# Antibody substitutions against a Leifsonia monooxygenase

A phenylalanine on a strand, lying near leucines and an acid-bearing helix, marks this site on the antibiotic biosynthesis monooxygenase of Leifsonia sp. LS1. The binder is an antibody Fv. All structures and binding effects here are computed, so experiments could tell a different story.

Target: MTMSTTLIATFTARAGEGATVARLIATYADVVRSEPGNERFEPFTDAEDDHRFVVVESYRDDDAFAAHLEARANADFNTELLHHIVEPASVLQFLHPAGA

Starting design: VH: EVQLQESGPSLVKPSQTLSLTCSVTGDSITNHENSWIRKFPGNKLEYMGYIDEDGDTYYHPSLKSRISITRDTSKNQYYLQLNSVTTEDTATYYCASLKQGVWGAGTTVTVSS VL: DIVLTQSPATLSVTPGDSVSLSCRASQSVQVYLHWYQQKSHESPRLLIKYAFFRISGIPSRFSGSGSGTDFTLSINSVETEDFGMYFCQQSLLDPQTFGGGTKLEIK

Numbering runs sequentially along each chain, without an antibody scheme. The starting interface uses CDR-L1 (VL Gln30, Val31, Tyr32) and CDR-L2 (VL Tyr50, Phe52, Phe53). Each design is built on and compared with the baseline, the best design so far.

## Design 1: VL Asp49 and Val50

VL takes aspartate in place of framework Lys49, which grazes target Ala66, and valine in place of Tyr50, which rests against target Leu69 and Glu70. The design underperforms in silico. No reliable pose emerges; a lost ring or an acid near target Glu70 could be responsible.

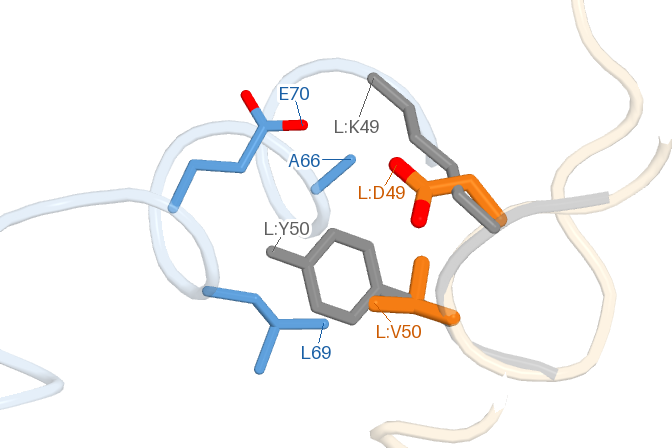
VL Asp49 and Val50 overlaid on the baseline pose near target Ala66, Leu69 and Glu70, with old side chains gray, new ones orange and target residues blue. Each close-up shows one of several predicted models, with close polar atoms joined by dashes; some don't hold up in repeat predictions, and the text doesn't count them.

## Design 2: VH Asn54 and VL Phe50

Asparagine in place of VH Asp54, a CDR-H2 residue without lasting contacts, accompanies phenylalanine in place of VL Tyr50, which meets target Leu69 and Glu70. The ranking is about level, and the baseline stays. VL Phe50 covers target Ala66, Leu69 and Glu70, while VH Asn54 remains unengaged. The tyrosine hydroxyl seems dispensable in this background.

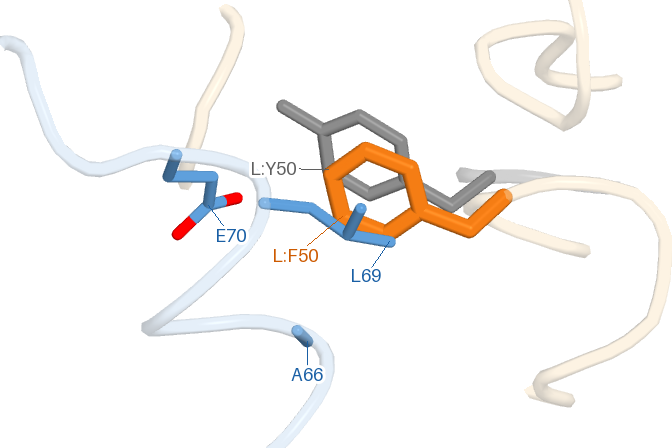
Phenylalanine in place of VL Tyr50, beside target Ala66, Leu69 and Glu70.

## Design 3: VL Ser30 and Ser50

Serine goes in place of both VL Gln30, which touches target Ala89 and hydrogen-bonds to Ser90, and VL Tyr50, which lies on target Leu69 and Glu70. The predicted effect is negative. The pose is uncertain, perhaps because serines are too short to reach these surfaces.

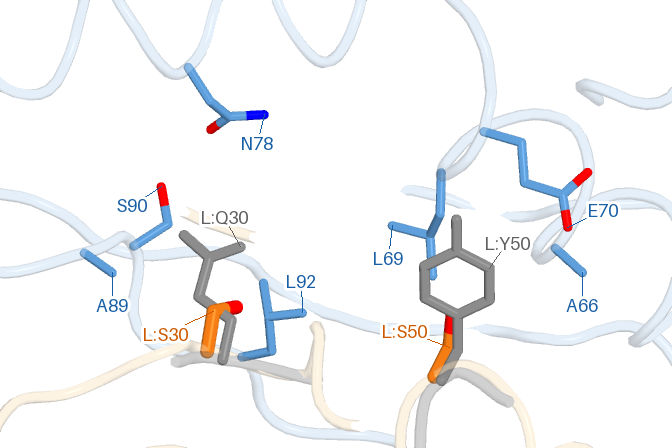
VL Ser30 and Ser50 with target Leu69, Glu70, Ala89 and Ser90.

## Design 4: VL Trp32 and Asp93

VL Tyr32 contacts target Leu69 and hydrogen-bonds to Asn74. Tryptophan in its place, with aspartate in place of the unengaged VL Leu93 in CDR-L3, is expected to reduce affinity. The new contacts are unresolved, but the larger ring may fit poorly and lacks tyrosine's hydroxyl.

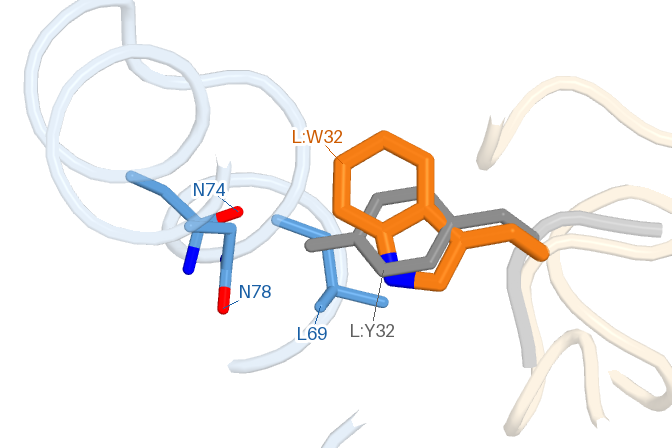
Tryptophan in place of VL Tyr32, near target Leu69, Asn74 and Asn78.

## Design 5: VL Pro50 and Gln53

VL receives proline in place of Tyr50, a partner of target Leu69 and Glu70, and glutamine in place of Phe53, a partner of target Asp62 and Phe65. This pair ranks worse and yields no dependable pose. Lost nonpolar surface is one possible cause, and loop distortion by proline another.

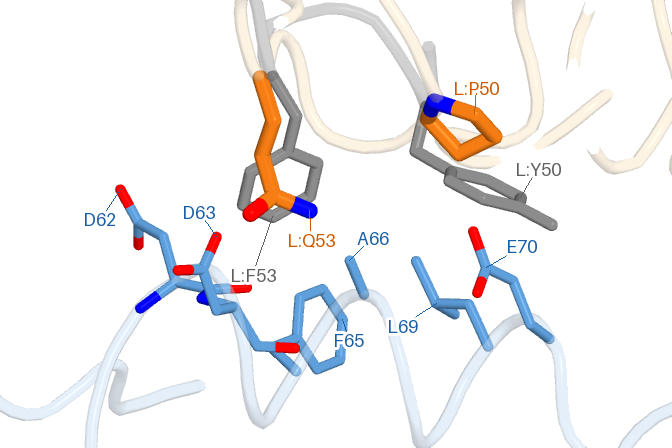
VL Pro50 and Gln53 overlaid on the baseline pose near target Asp62, Phe65, Leu69 and Glu70.

## Design 6: VL Leu31 and Val49

VL Val31 nestles among target Leu69, Leu92 and Phe94, while VL Lys49 brushes target Ala66. Leucine in place of Val31 and valine in place of Lys49 are together predicted to diminish binding. The Fv cannot be placed with confidence. Leucine may crowd the hydrophobic patch, or the lysine's charge may be missed.

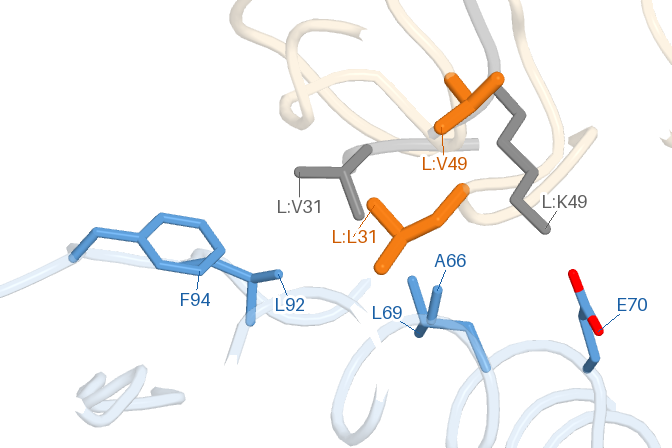
VL Leu31 and Val49 with target Ala66, Leu69, Leu92 and Phe94.

## Design 7: VL Met32 and Lys92

Here VL carries methionine in place of Tyr32, which engages target Leu69 and Asn74, and lysine in place of its own Leu92, a CDR-L3 residue with no stable partner. The design ranks worse. Its geometry is unsettled; methionine's lack of a hydroxyl may matter, as may the added charge.

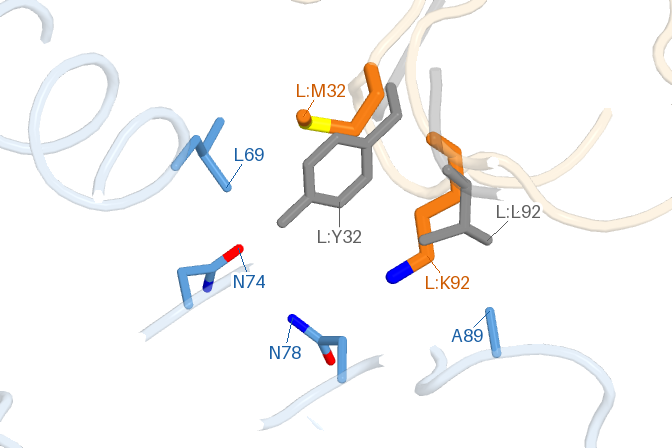
VL Met32 and Lys92 with target Leu69, Asn74 and Ala89.

## Design 8: VL Asp32

The sole substitution is aspartate in place of VL Tyr32, the ring that lies against target Leu69 and bonds to Asn74. It underperforms in silico, with no trustworthy pose. The cost belongs to this position, probably because a short acid supplies neither tyrosine's packing nor its reach.

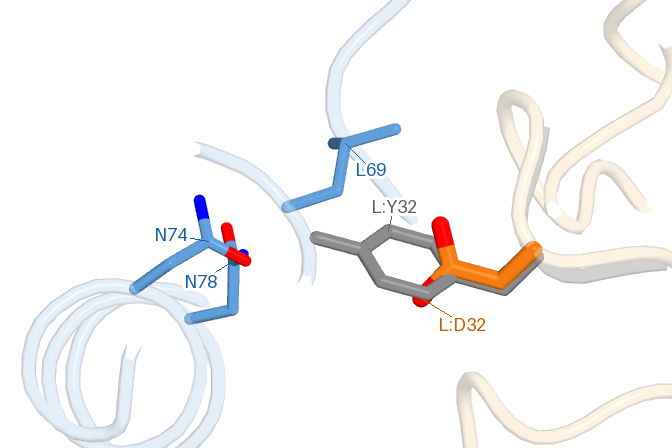
Aspartate in place of VL Tyr32, near target Leu69, Asn74 and Asn78.

## Design 9: VL Phe92

VL Leu92 makes no persistent contact with the target. Phenylalanine in its place is predicted to boost binding and joins the baseline. The ring reaches target Leu82 and Ala89, suggesting that it covers nonpolar surface that leucine misses. Elsewhere, VH Asp52 gains a salt bridge to target Arg72, which may also help.

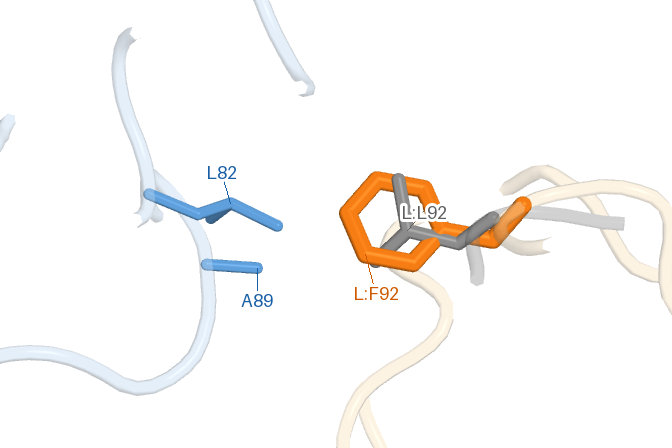
Phenylalanine in place of VL Leu92, beside target Leu82 and Ala89.

## Design 10: VH Asp50 and VL Ile50

Aspartate goes in place of the unengaged VH Tyr50, and isoleucine in place of VL Tyr50, which now spans target Ala66, Leu69 and Glu70. The predicted effect is negative. Isoleucine keeps those partners and VH Asp50 finds none, but the bridge from VH Asp52 to target Arg72 disappears. That loss may explain the result, and either substitution could cause it.

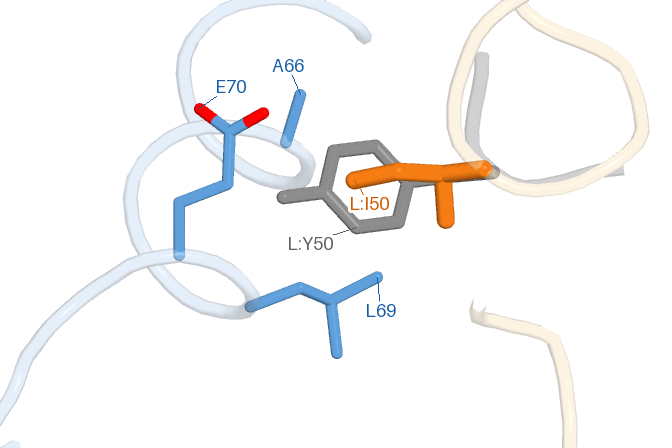
Isoleucine in place of VL Tyr50, beside target Ala66, Leu69 and Glu70.

## Design 11: VL Glu31 and Ile50

VL takes glutamate in place of Val31, which faces target Leu69, Leu92 and Phe94, and isoleucine in place of Tyr50, which faces target Ala66, Leu69 and Glu70. The design ranks far worse. No convincing pose is found. Burying a charge among hydrophobic residues is a plausible penalty, though it is not tested alone.

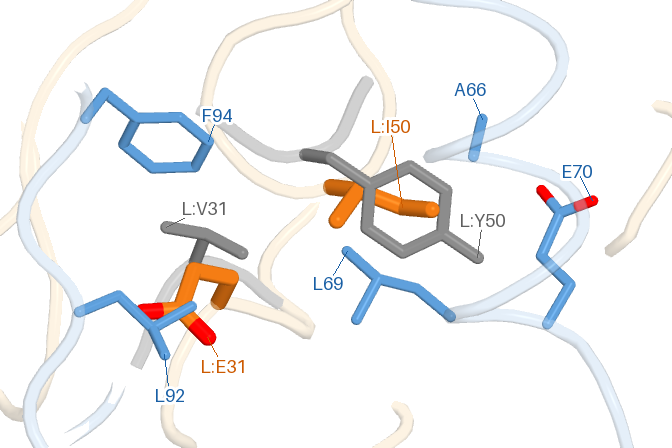
VL Glu31 and Ile50 with target Leu69, Glu70, Leu92 and Phe94.

## Design 12: VL Ile50 and Leu52

Isoleucine in place of VL Tyr50, on target Ala66, Leu69 and Glu70, now comes with leucine in place of VL Phe52, on target Phe94. The pair is expected to reduce affinity sharply. Its binding mode is unclear, but branched side chains may substitute poorly for these flat rings.

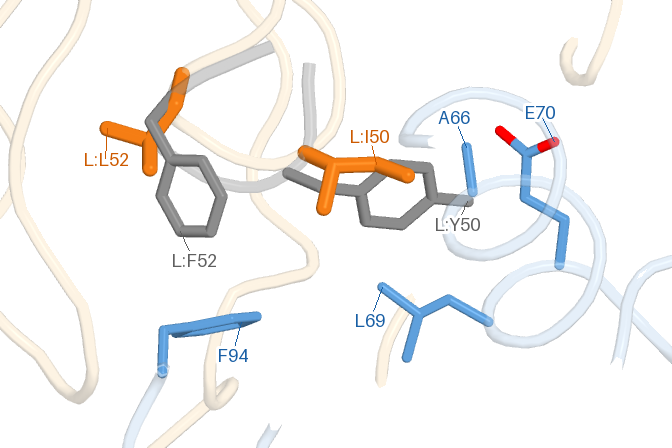
VL Ile50 and Leu52 with target Ala66, Leu69, Glu70 and Phe94.

## Design 13: VL Ile29 and Ile53

Isoleucine goes in place of both VL Val29, which has no consistent target partner, and VL Phe53, which touches target Asp62, Phe65 and Ala66. The design outperforms the baseline in silico by a wide margin, and both substitutions carry forward.

VL Ile53 keeps target Asp62 and Ala66, while target Phe65 now meets VL Val31 and Phe52 instead. The smaller side chain may let its neighbors settle closer. VL Ile29 still lacks steady contacts but could shape CDR-L1 from within, so the credit cannot be assigned.

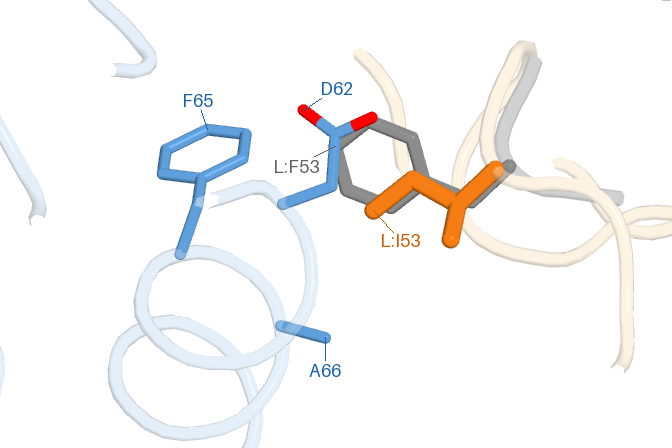
Isoleucine in place of VL Phe53, beside target Asp62, Phe65 and Ala66.

## Design 14: VL Asp28 and Glu30

VL receives aspartate in place of Ser28, which skims target Ala89, and glutamate in place of Gln30, which touches target Ala89 and Leu92 and hydrogen-bonds to the Ser90 backbone. The predicted effect is positive, making this the baseline.

VL Asp28 sits more fully against target Ala89. VL Glu30 retains glutamine's contacts and adds packing against target Ser90. A closer fit along this loop may outweigh the loss of a salt bridge that the previous baseline makes between VH Asp54 and target Arg72.

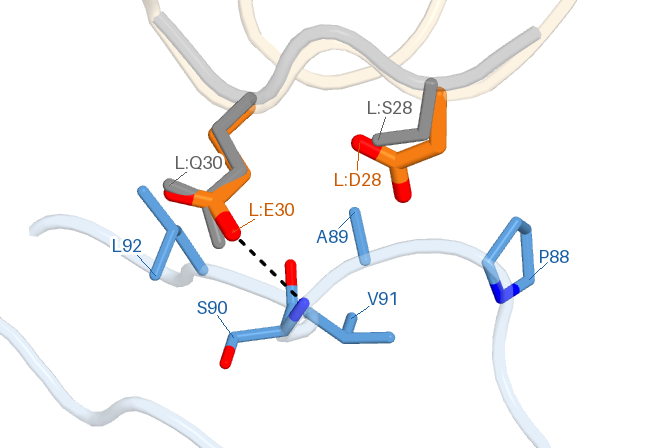
VL Asp28 and Glu30 with target Pro88, Ala89, Ser90 and Leu92.

## Design 15: VL Arg28 and Asn30

Arginine in place of VL Asp28, which rests on target Ala89, joins asparagine in place of VL Glu30, which lines target Ala89, Ser90 and Leu92. Together they are predicted to diminish binding greatly. Arginine shifts to target Pro88; asparagine bonds to target Ser90 and touches Leu92. Neither holds target Ala89, a possible cause alongside the loss of negative charge.

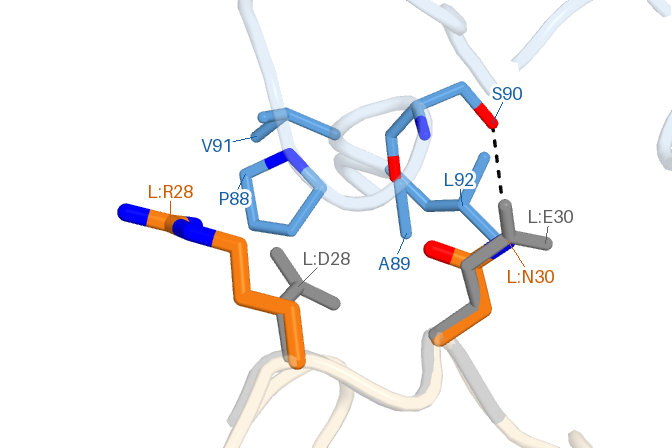
VL Arg28 and Asn30 with target Pro88, Ala89, Ser90 and Leu92.

## Design 16: VL Arg50 and Arg53

VL Tyr50 covers target Ala66, Leu69 and Glu70, by now also hydrogen-bonding to Glu70, and VL Ile53 meets target Asp62 and Ala66. With arginine in place of each, the design ranks far worse. There is no reliable pose to inspect. Despite its acids, this helix may favor snug packing over long cationic side chains.

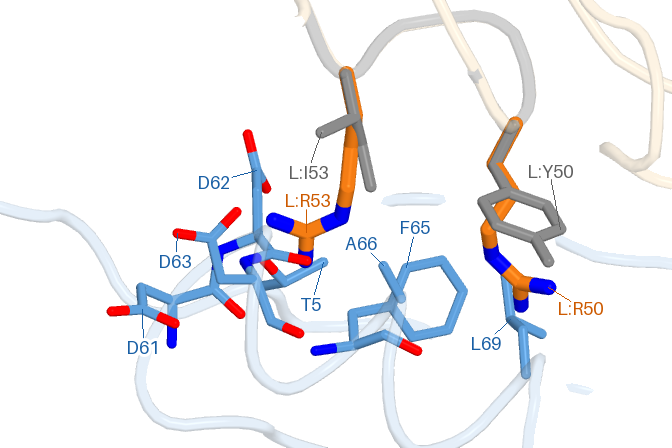
VL Arg50 and Arg53 overlaid on the baseline pose near target Asp62, Phe65, Ala66 and Leu69.

## Design 17: VL His32 and Tyr92

VL takes histidine in place of Tyr32, which engages target Leu69 and Asn74, and tyrosine in place of Phe92, currently on target Ala89. The predicted effect is strongly negative. Histidine keeps target Leu69 but loses the Asn74 hydrogen bond, and VL Tyr50 loses its bond to target Glu70. Since VL Tyr92 contacts target Leu82 and Ala89, the missing bonds seem the likelier cause, though neither substitution is isolated.

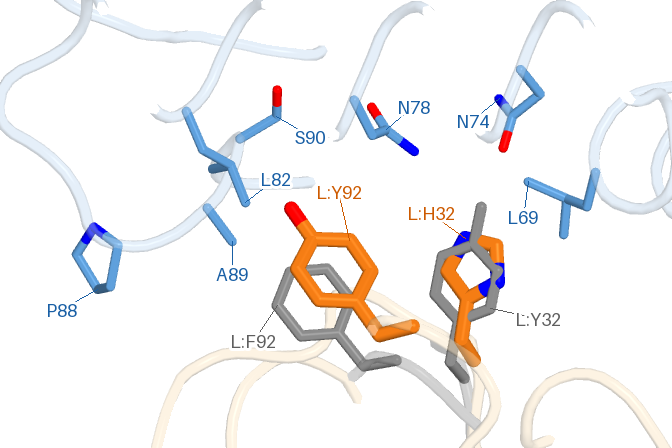
VL His32 and Tyr92 with target Leu69, Asn74, Leu82 and Ala89.

## Design 18: VL Gly31 and Val53

Glycine goes in place of VL Val31, now among target Phe65, Leu92 and Phe94, and valine in place of VL Ile53, against target Asp62 and Ala66. The design underperforms heavily in silico. Valine preserves isoleucine's partners, whereas glycine only grazes target Leu92. VL Phe52 picks up target Thr5, and VL Tyr50 loses its hydrogen bond to target Glu70. The vacated hydrophobic patch is the most plausible explanation.

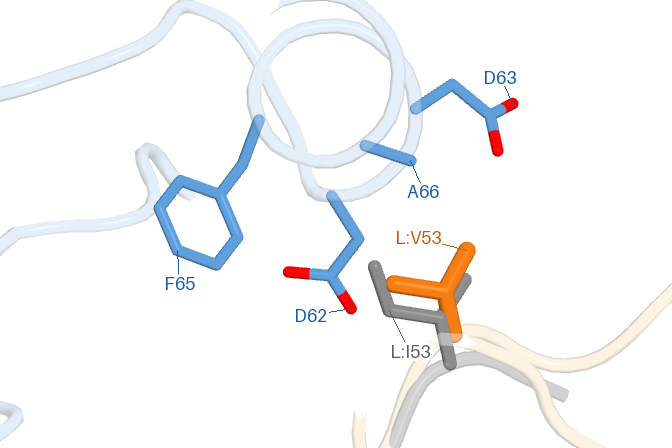
Valine in place of VL Ile53, near target Asp62, Phe65 and Ala66.

## The final design

Design 14 is the best overall, ranking far better than the start, with a confidently predicted interface. Its substitutions are all in VL: Asp28, Ile29, Glu30, Ile53 and Phe92.

Final sequence: VH: EVQLQESGPSLVKPSQTLSLTCSVTGDSITNHENSWIRKFPGNKLEYMGYIDEDGDTYYHPSLKSRISITRDTSKNQYYLQLNSVTTEDTATYYCASLKQGVWGAGTTVTVSS VL: DIVLTQSPATLSVTPGDSVSLSCRASQDIEVYLHWYQQKSHESPRLLIKYAFIRISGIPSRFSGSGSGTDFTLSINSVETEDFGMYFCQQSFLDPQTFGGGTKLEIK

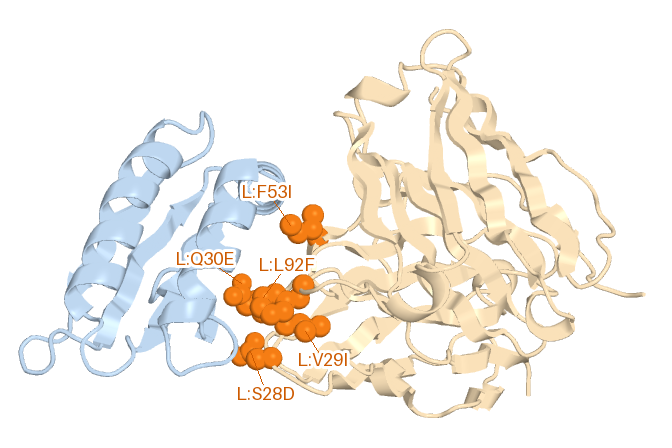
The final complex, with the target pale blue, the binder pale orange and side chains that differ from the start as orange spheres.

## What this target wants

The predictions favor an interface carried by VL around a hydrophobic center. Compact Val31 and aromatic Phe52 share target Phe65 and Phe94, with the valine also reaching target Leu92. Beside them, aliphatic VL Ile53 is favored, at least when paired with Ile29.

Along the helical side, the preference is for tyrosine at VL 32, resting on target Leu69 and bonding to Asn74, and an aromatic ring at VL 50. In the final model, target Glu70 accepts a hydrogen bond from VL Tyr50 and forms a salt bridge with VL Lys49. At the loop holding target Ala89 and Ser90, the predictions favor VL Phe92 and the acidic pair Asp28 and Glu30.

They argue against glycine, leucine or glutamate at VL 31, replacing VL Tyr32, removing the rings at VL 50 and 52, and answering the target's acids with arginines at VL 50 and 53. Most of these cautions rest on paired substitutions; only the cost of VL Asp32 and the benefit of VL Phe92 are modelled in isolation.